Recognition of a cyanobacterial dehydrogenase-domain protein by a nanobody

A surface that mixes aromatic rings with charged side chains poses a double problem: a binder must cover the nonpolar parts while leaving each nearby charge with a partner or with access to water. Such a site was examined on a lactate/malate dehydrogenase C-terminal domain-containing protein from Cyanophyceae. The binder was a 118-residue nanobody.

The target sequence, possibly a single domain of the protein: MKVAPQVTALQAQAAANVFLSDILGDRFTADQAKISATNDVWEVPVILTYPLIGSVGQVGEILVSKTSEVVVSHTPIEEMKQSGQSLYEAHRDEIQAAFS

The starting nanobody: EVKLVESGGGLVQPGGSLRLSCAASGFTVSSYLMGWYRQTPGKQRDLVADISTSGKIRYGDSVKGRFTISRDNTKNTVYLQMNSLKPEDTAVYYCAAVDFSRDFDIYWGQGTQVTVSS

Backbone model:
Amino acid sequence: MKVAPQVTALQAQAAANVFLSDILGDRFTADQAKISATNDVWEVPVILTYPLIGSVGQVGEILVSKTSEVVVSHTPIEEMKQSGQSLYEAHRDEIQAAFS
Amino acid sequence: EVKLVESGGGLVQPGGSLRLSCAASGFTVSSYLMGWYRQTPGKQRDLVADISTSGKIRYGDSVKGRFTISRDNTKNTVYLQMNSLKPEDTAVYYCAAVDFSRDFDIYWGQGTQVTVSS
């Protein structure tokens, strides 16, 4: 039985990164996509990242369709920004020190 | 384009005072986490003071009580008043801004030298 071509985990992650670059910026990055247990979407974690440190923590997620490579929903942008600010402030000394 | 221009550094005797200024352009200082950091050769940059978008202020332990950060939104400028200066305060002082409204990037000024010595 053949179905329509499926979106891969890497394609879902790439689609999430394109969405993030249009809306937020390079500090917000898609992590590895995970298939949802019940349906046709990739669950793509969004993480706050800085050079030389890597991930500071997760701020939300993006859901990407397995059949069309389209972002079908996401954590509200303002919620991701508020979570990012909290993570930054909790790790402020580590983040700032990496720019020495 | 975000730009930060520090001024006010120089040579001062122990016990003296200096006021550093950080003039910002390309953004509104009240929309960013604004801060002062200092660095001596071979060491990481240390927090001196910062002021959040809500106006909450934090000081490094070694400067608390002697230094005061302030923000003038009408001049789009952040200040660091440094009193009772000690030789240990000798460093390059950097202004920093973090954009929590969009890209979360850190923007740095070029730094200004403060030297406390007789």

Every structure and every verdict on binding here came from prediction, and none was measured. Residues are numbered sequentially along each chain, not by an antibody convention.

In the starting model, a helical stretch of the target presented Lys81, Gly84, Gln85, Tyr88, Glu89 and Arg92. The binder's Leu33, Val98, Phe100 and Ile106 gathered around target Tyr88, while its Asp50 and Arg58 met target Arg92. Binder Phe104 lay between the helix and the target's strand residues Phe28 and Leu48. The nanobody's framework met the end of the target chain, from Gln96 to Ser100. At each step a script made one or more substitutions in the template, meaning the best design so far, and the variant was compared with that template.

1. The substitution D105E, in CDR3, was predicted to stabilize the complex. Asp105 had formed a salt bridge with target Arg27; glutamate kept the bridge and also rested against the arginine. Elsewhere, binder Phe100 gained contact with target Glu89. The extra methylene probably let the same charge reach its partner with a closer fit. This variant became the template.

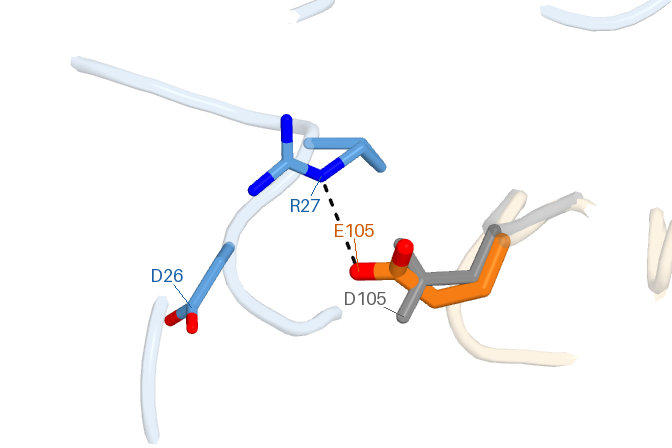
D105E beside target Asp26 and Arg27, with the old side chain in gray, the new one in orange and the target's residues in blue. These views use one predicted model apiece and draw its polar contacts as dashes; some don't hold up in repeat predictions, and the text doesn't count them.

2. F100N, also in CDR3, ranked far lower. The phenyl ring had lain against Gln85, Tyr88 and Glu89 of the target helix, and with asparagine there the binder could not be placed reliably. A small polar amide was presumably a poor replacement for a broad nonpolar face. The template kept Phe100.

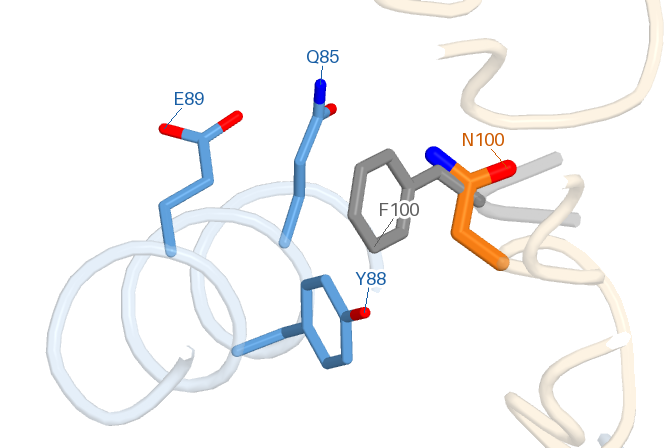
F100N with target Gln85, Tyr88 and Glu89.

3. Together, D50N and R58Y in CDR2 and V98P in CDR3 were predicted to be severely damaging. In the template, binder Asp50 had formed a salt bridge with target Arg92, binder Arg58 had touched that arginine and paired with target Asp93, and binder Val98 had contacted target Tyr88. The variant had no dependable binding geometry and was dropped. Lost ion pairs or a loop constrained by proline might have been responsible, but the effects could not be separated.

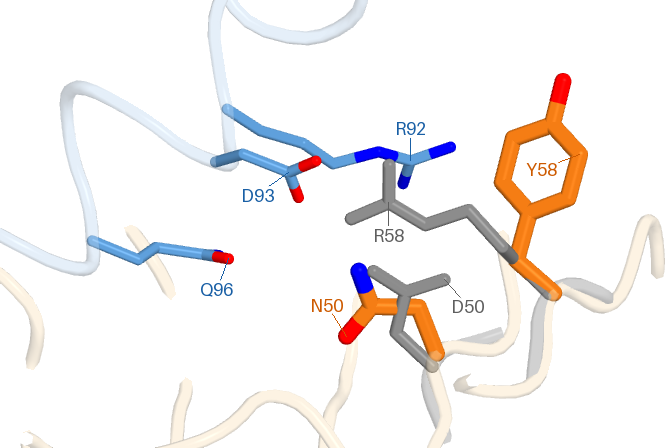
R58Y and D50N, with the variant laid onto the earlier design's pose, near target Arg92, Asp93 and Gln96.

4. R58W alone was predicted to be tolerated, ranking about level with the template. Tryptophan preserved the contact with target Arg92 and ended the close approach of like charges, but gave up the salt bridge to target Asp93. Binder Leu47 also came against Arg92, while the hydrogen bond from binder Tyr37 to target Gln96 and the contact of binder Phe100 with target Glu89 disappeared. Gains and losses seemed to cancel, and the template was unchanged.

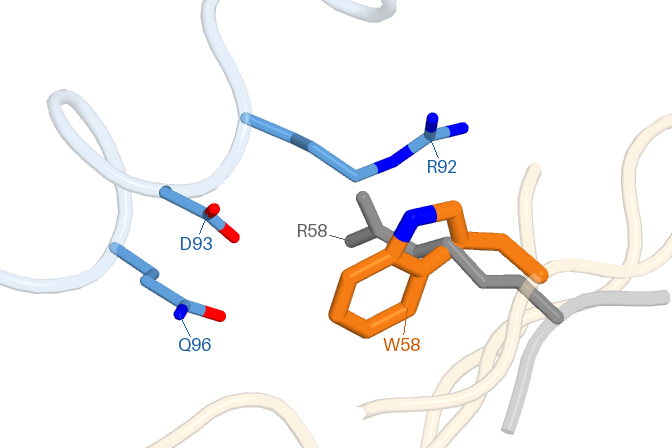
R58W with target Arg92, Asp93 and Gln96.

5. D50S was expected to reduce affinity sharply. Serine was too short to reproduce the reach of aspartate and had no charge to offer target Arg92, and no well-defined complex emerged. Because this substitution stood alone, it suggested that the salt bridge made by binder Asp50 was important, and that its loss could have contributed in step 3. Aspartate was retained.

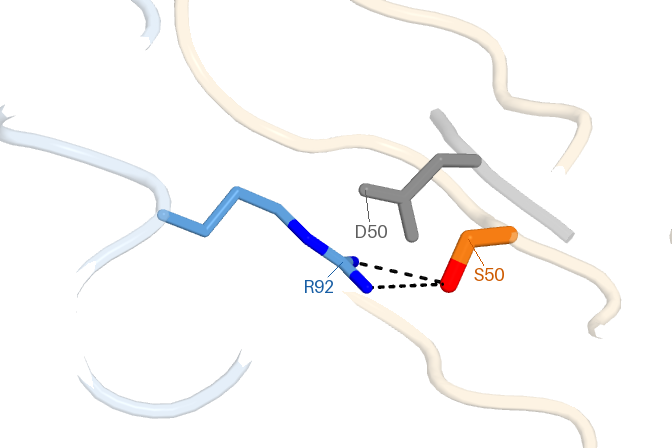
D50S with target Arg92.

6. The combination of L33G in CDR1 with R58H and V98L was predicted to destabilize the complex greatly. Binder Leu33 and Val98 had both bordered target Tyr88, and binder Arg58 had engaged target Arg92 and Asp93. The variant's position was too uncertain for new contacts to be read. Removing one side chain beside the tyrosine while enlarging another may have spoiled the fit, although no single substitution could be blamed. None was kept.

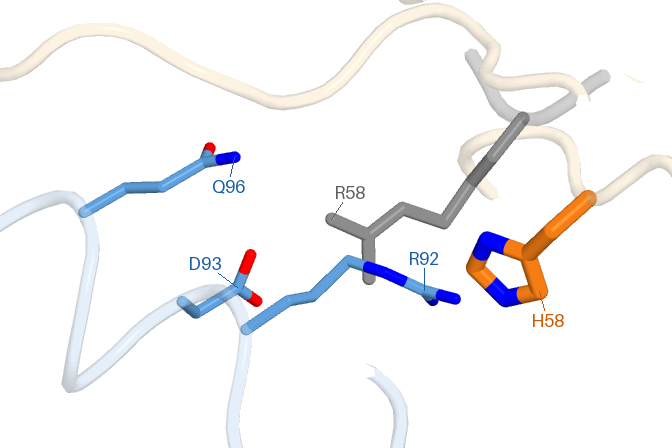
R58H with target Arg92, Asp93 and Gln96.

7. S31T in CDR1, with S54D and R58W in CDR2, was predicted to be advantageous. Binder positions 31 and 54 made no persistent contact with the target before or after. Trp58 again lay against target Arg92, without the former charge repulsion or the bridge to target Asp93. Binder Leu33 gained contact with target Glu89, and binder Leu47 with Arg92. Target Gln96 lost its hydrogen bond to binder Tyr37 and gained a backbone hydrogen bond with Leu47. Since R58W alone had been neutral, the gain seemed to require at least one of the other substitutions, by a route the contacts did not reveal. All three entered the template.

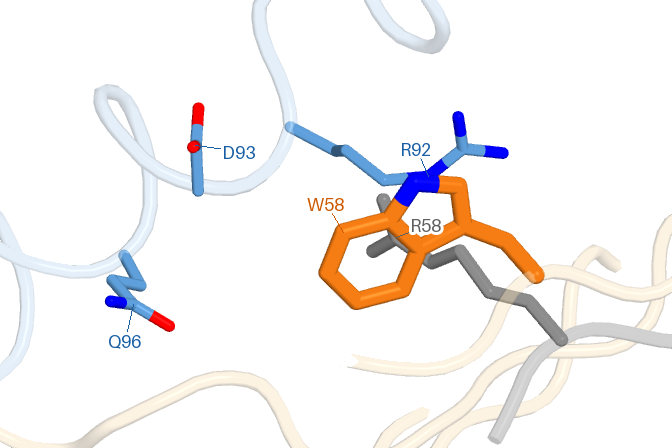
R58W alongside target Arg92, Asp93 and Gln96.

8. A variant carrying S52T, F100S and F104V ranked far below the new template. Binder Ser52, in CDR2, had hydrogen-bonded to target Gln85 and Glu89, and binder Phe100 had covered the same part of the helix. Binder Phe104 had nestled among target Arg27, Phe28, Leu48, Lys81, Gly84 and Gln85, with a backbone hydrogen bond to target Tyr50. No credible arrangement was found for the variant, which was discarded. The loss of both rings was a plausible cause, though the threonine could also have contributed.

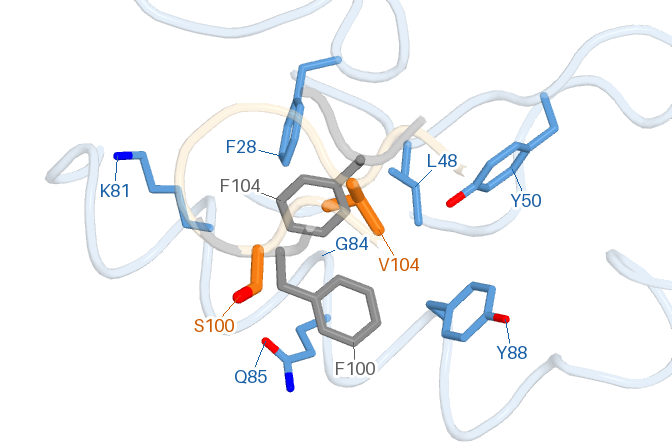
F104V and F100S with target Phe28, Leu48, Tyr50, Lys81, Gly84, Gln85 and Tyr88.

9. F100T was predicted to be very harmful. The ring's contacts with target Gln85, Tyr88 and Glu89 gave way to a model with no settled orientation. Threonine offered a methyl group, but like asparagine it apparently could not cover the helix surface as phenylalanine had. The template stood.

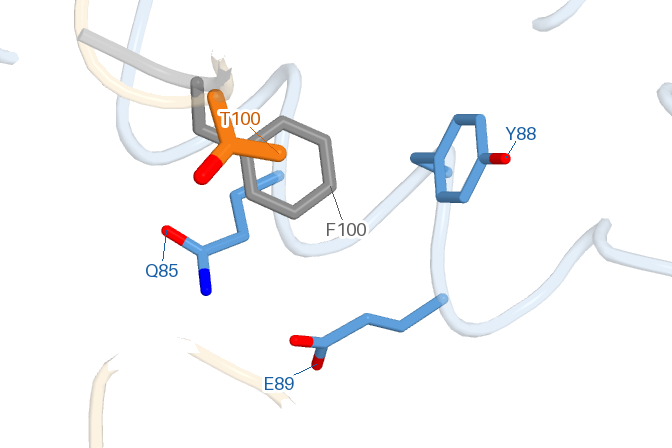
F100T with target Gln85, Tyr88 and Glu89.

10. A large loss of affinity was expected from F104D. Phenylalanine had occupied the recess bounded by target Phe28, Leu48 and Gly84, whereas the aspartate variant could not be docked with any certainty. A carboxylate is costly to strip of water, and these nonpolar neighbours would probably have offered little in return. The substitution was not adopted.

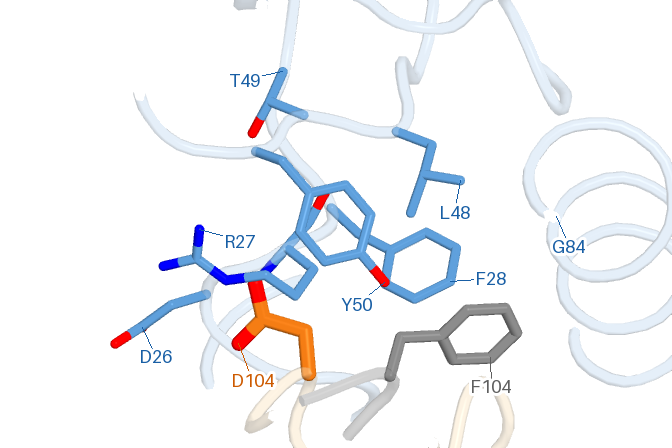
F104D, with the variant laid onto the earlier design's pose, among target residues including Arg27, Phe28, Leu48, Tyr50 and Gly84.

11. F104P was predicted to destabilize the complex severely, and it left the binding mode unresolved. Proline, although nonpolar, lacked the reach of the phenyl ring toward target Phe28 and Leu48. It also restricts the main chain and has no amide hydrogen, so it may have disturbed the backbone hydrogen bond with target Tyr50. Phe104 remained in the template.

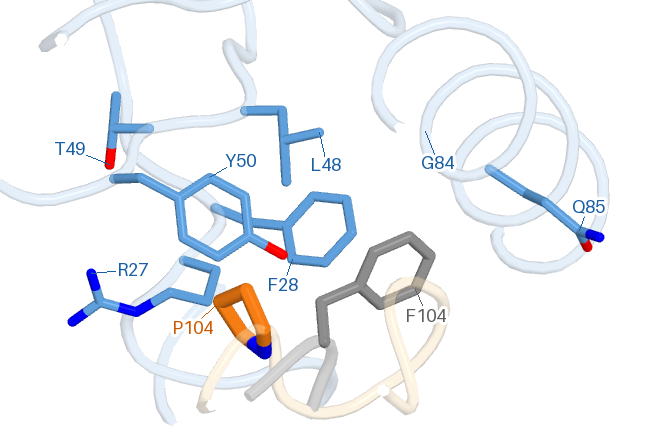
F104P, with the variant laid onto the earlier design's pose, among target residues including Phe28, Leu48, Tyr50, Gly84 and Gln85.

12. With D50W, the design ranked far lower. Binder Asp50 had both touched target Arg92 and paired with its charge, and the tryptophan variant yielded no trustworthy complex. An indole can stack on arginine, but here a large aromatic residue served no better than the small serine. The feature both lacked was the negative charge, which strengthened the case for the salt bridge. The template was left as it was.

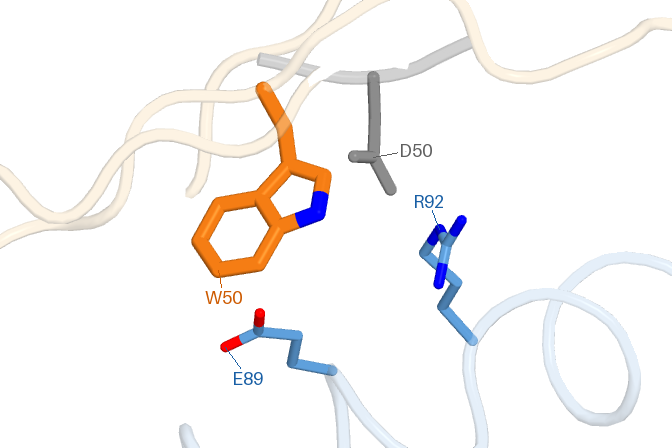
D50W with target Glu89 and Arg92.

13. F104Y was predicted to be highly damaging. Only a hydroxyl was added to the ring that had sat against target Phe28, Leu48 and Gly84, yet the binder no longer took up a definite position. The recess probably had no room for that group or no hydrogen-bonding partner for it. Taken with aspartate and proline, tyrosine suggested that this position selected for both shape and nonpolar character. It was set aside.

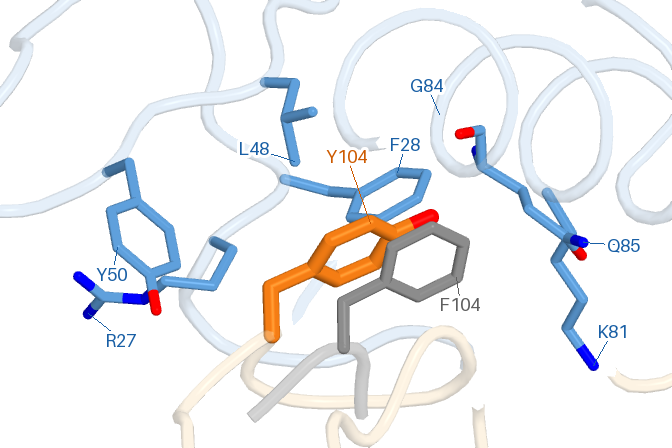
F104Y with target Arg27, Phe28, Leu48, Tyr50, Lys81, Gly84 and Gln85.

14. L33D, W58L and E105T were together expected to reduce affinity. Binder Leu33 had contacted target Glu89, whereas Asp33 only grazed target Arg92. Binder Leu58 retained little of tryptophan's contact with that arginine, and binder Thr105 merely brushed target Arg27, with no salt bridge. The hydrogen bonds from binder Leu47 to target Gln96 and from binder Ser52 to target Gln85 and Glu89 were also lost. The interface appeared to loosen in several places, so the decline could not be assigned to one substitution. The variant was not carried forward.

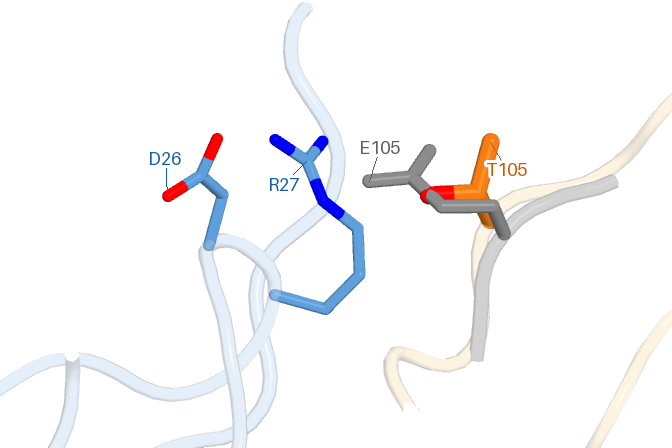
E105T with target Asp26 and Arg27.

15. K56S, in CDR2, was predicted to be helpful. Neither lysine nor serine made lasting contact with the target. Elsewhere, binder Gln44 lost contact with target Ser100, and binder Ser52 lost its hydrogen bond to target Gln85. The contacts therefore did not explain the improvement, and an effect on loop shape or overall charge remained conjecture. Ser56 joined the template.

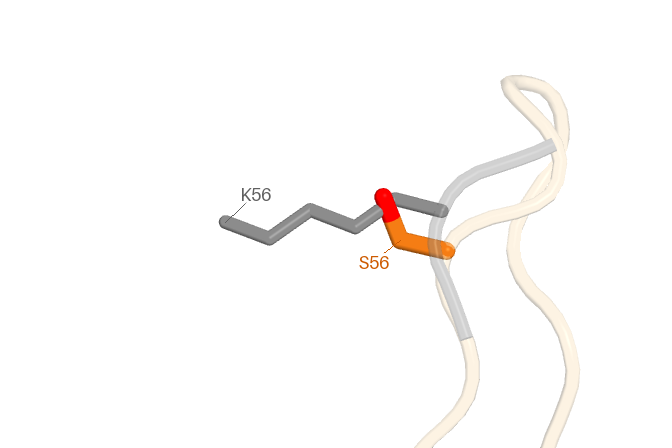
K56S, with no target residue near enough to be drawn.

16. F104D, now made in the template containing Ser56, ranked far lower once more. The ring's contacts around target Phe28 and Leu48 had persisted in this template, and without the ring the placement of the binder was again doubtful. The change in CDR2 had evidently not relieved the dependence on binder Phe104, which was kept.

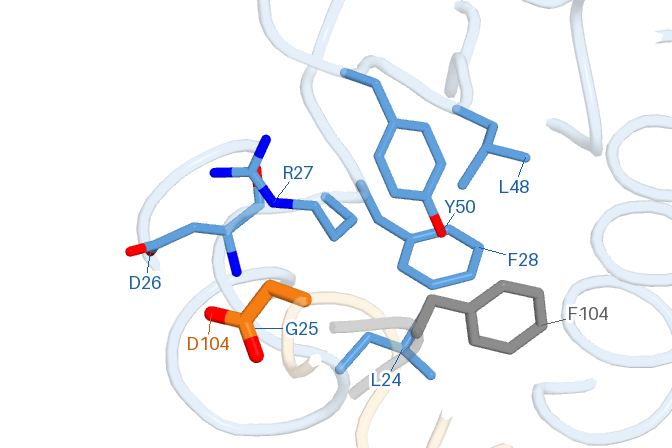
F104D, with the variant laid onto the earlier design's pose, near target residues including Asp26, Arg27, Phe28, Leu48 and Tyr50.

17. F100Y was predicted to be strongly destabilizing. Tyrosine preserved the contacts with target Gln85 and Tyr88, and it also touched and hydrogen-bonded to target Glu89. Binder Thr53 gained a hydrogen bond to Gln85, binder Gln44 exchanged target Ala97 for Ser100, and binder Glu105 was no longer close to the like charge of target Asp26. These mostly favorable-looking changes did not account for the result. One possibility was that removing water from the hydroxyl and the carboxylate cost more than their bond returned. The template retained phenylalanine.

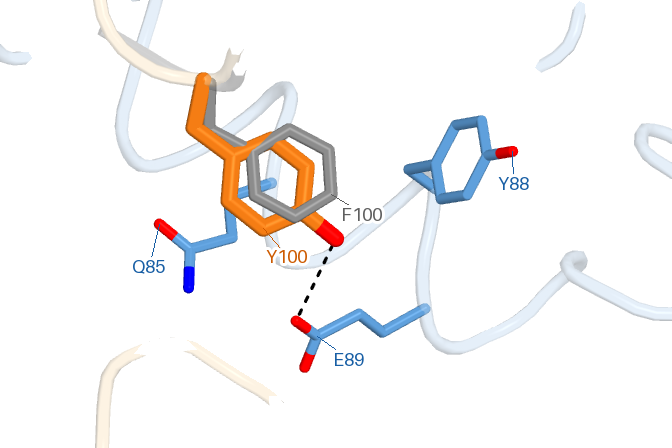
F100Y with target Gln85, Tyr88 and Glu89.

18. D103W, in CDR3, was expected to reduce affinity greatly. Aspartate had only skimmed target Leu24 and Arg27, whereas tryptophan settled against target Leu24 and Gly25. Binder Asp50 gained closer contact with target Arg92, binder Thr53 hydrogen-bonded to target Gln85, and the approach of binder Glu105 to target Asp26 was relieved. Here too the contacts gave no clear reason for the decline. The aspartate may have supported the loop's shape or complemented the charge of target Arg27, and it stayed in the template.

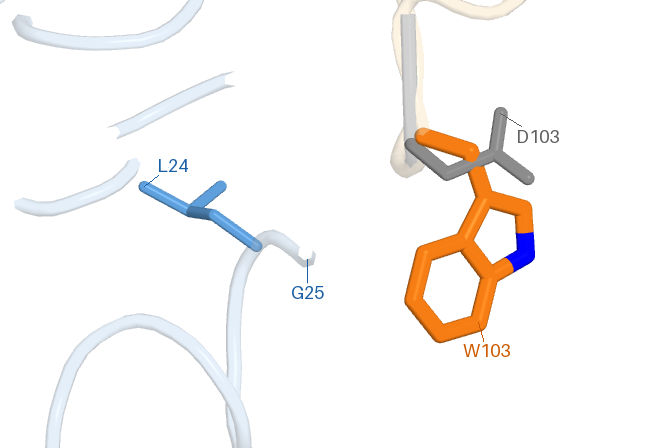
D103W with target Leu24 and Gly25.

The best design overall was the template established in step 15: EVKLVESGGGLVQPGGSLRLSCAASGFTVSTYLMGWYRQTPGKQRDLVADISTDGSIWYGDSVKGRFTISRDNTKNTVYLQMNSLKPEDTAVYYCAAVDFSRDFEIYWGQGTQVTVSS

It carried S31T, S54D, K56S, R58W and D105E and ranked far higher than the starting nanobody. Its interface was predicted with moderate confidence.

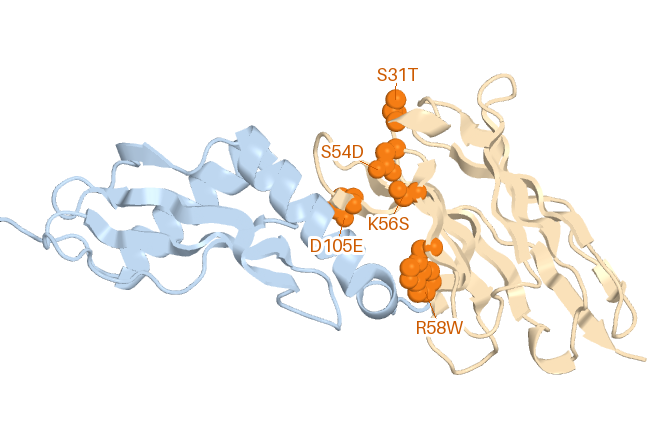
The whole final complex, with the target in pale blue, the binder in pale orange and the side chains that differ from the start as orange spheres.

The predictions favored an interface built on binder Phe104, Phe100 and Asp50. Phe104 filled the recess between the target's helix and its Phe28 and Leu48, and Phe100 covered target Gln85 and Tyr88. Both positions preferred a plain phenyl ring to every alternative tried, including tyrosine. Position 50 appeared to need a carboxylate opposite target Arg92.

Around this core, the models preferred glutamate to aspartate at binder position 105, facing target Arg27, and accepted tryptophan at position 58, against target Arg92. The binder's nonpolar Leu33 and Val98 remained beside target Tyr88, although neither was tested alone. Away from direct contact, binder Ser56 was favored by itself, while Thr31 and Asp54 were assessed only together with Trp58. The predictions argued against shrinking either phenylalanine or making it polar, removing the charge at position 50, and placing tryptophan at position 103. They also cautioned against judging a substitution by its new contacts alone, since an added hydrogen bond or a larger touching surface could accompany a much lower rank.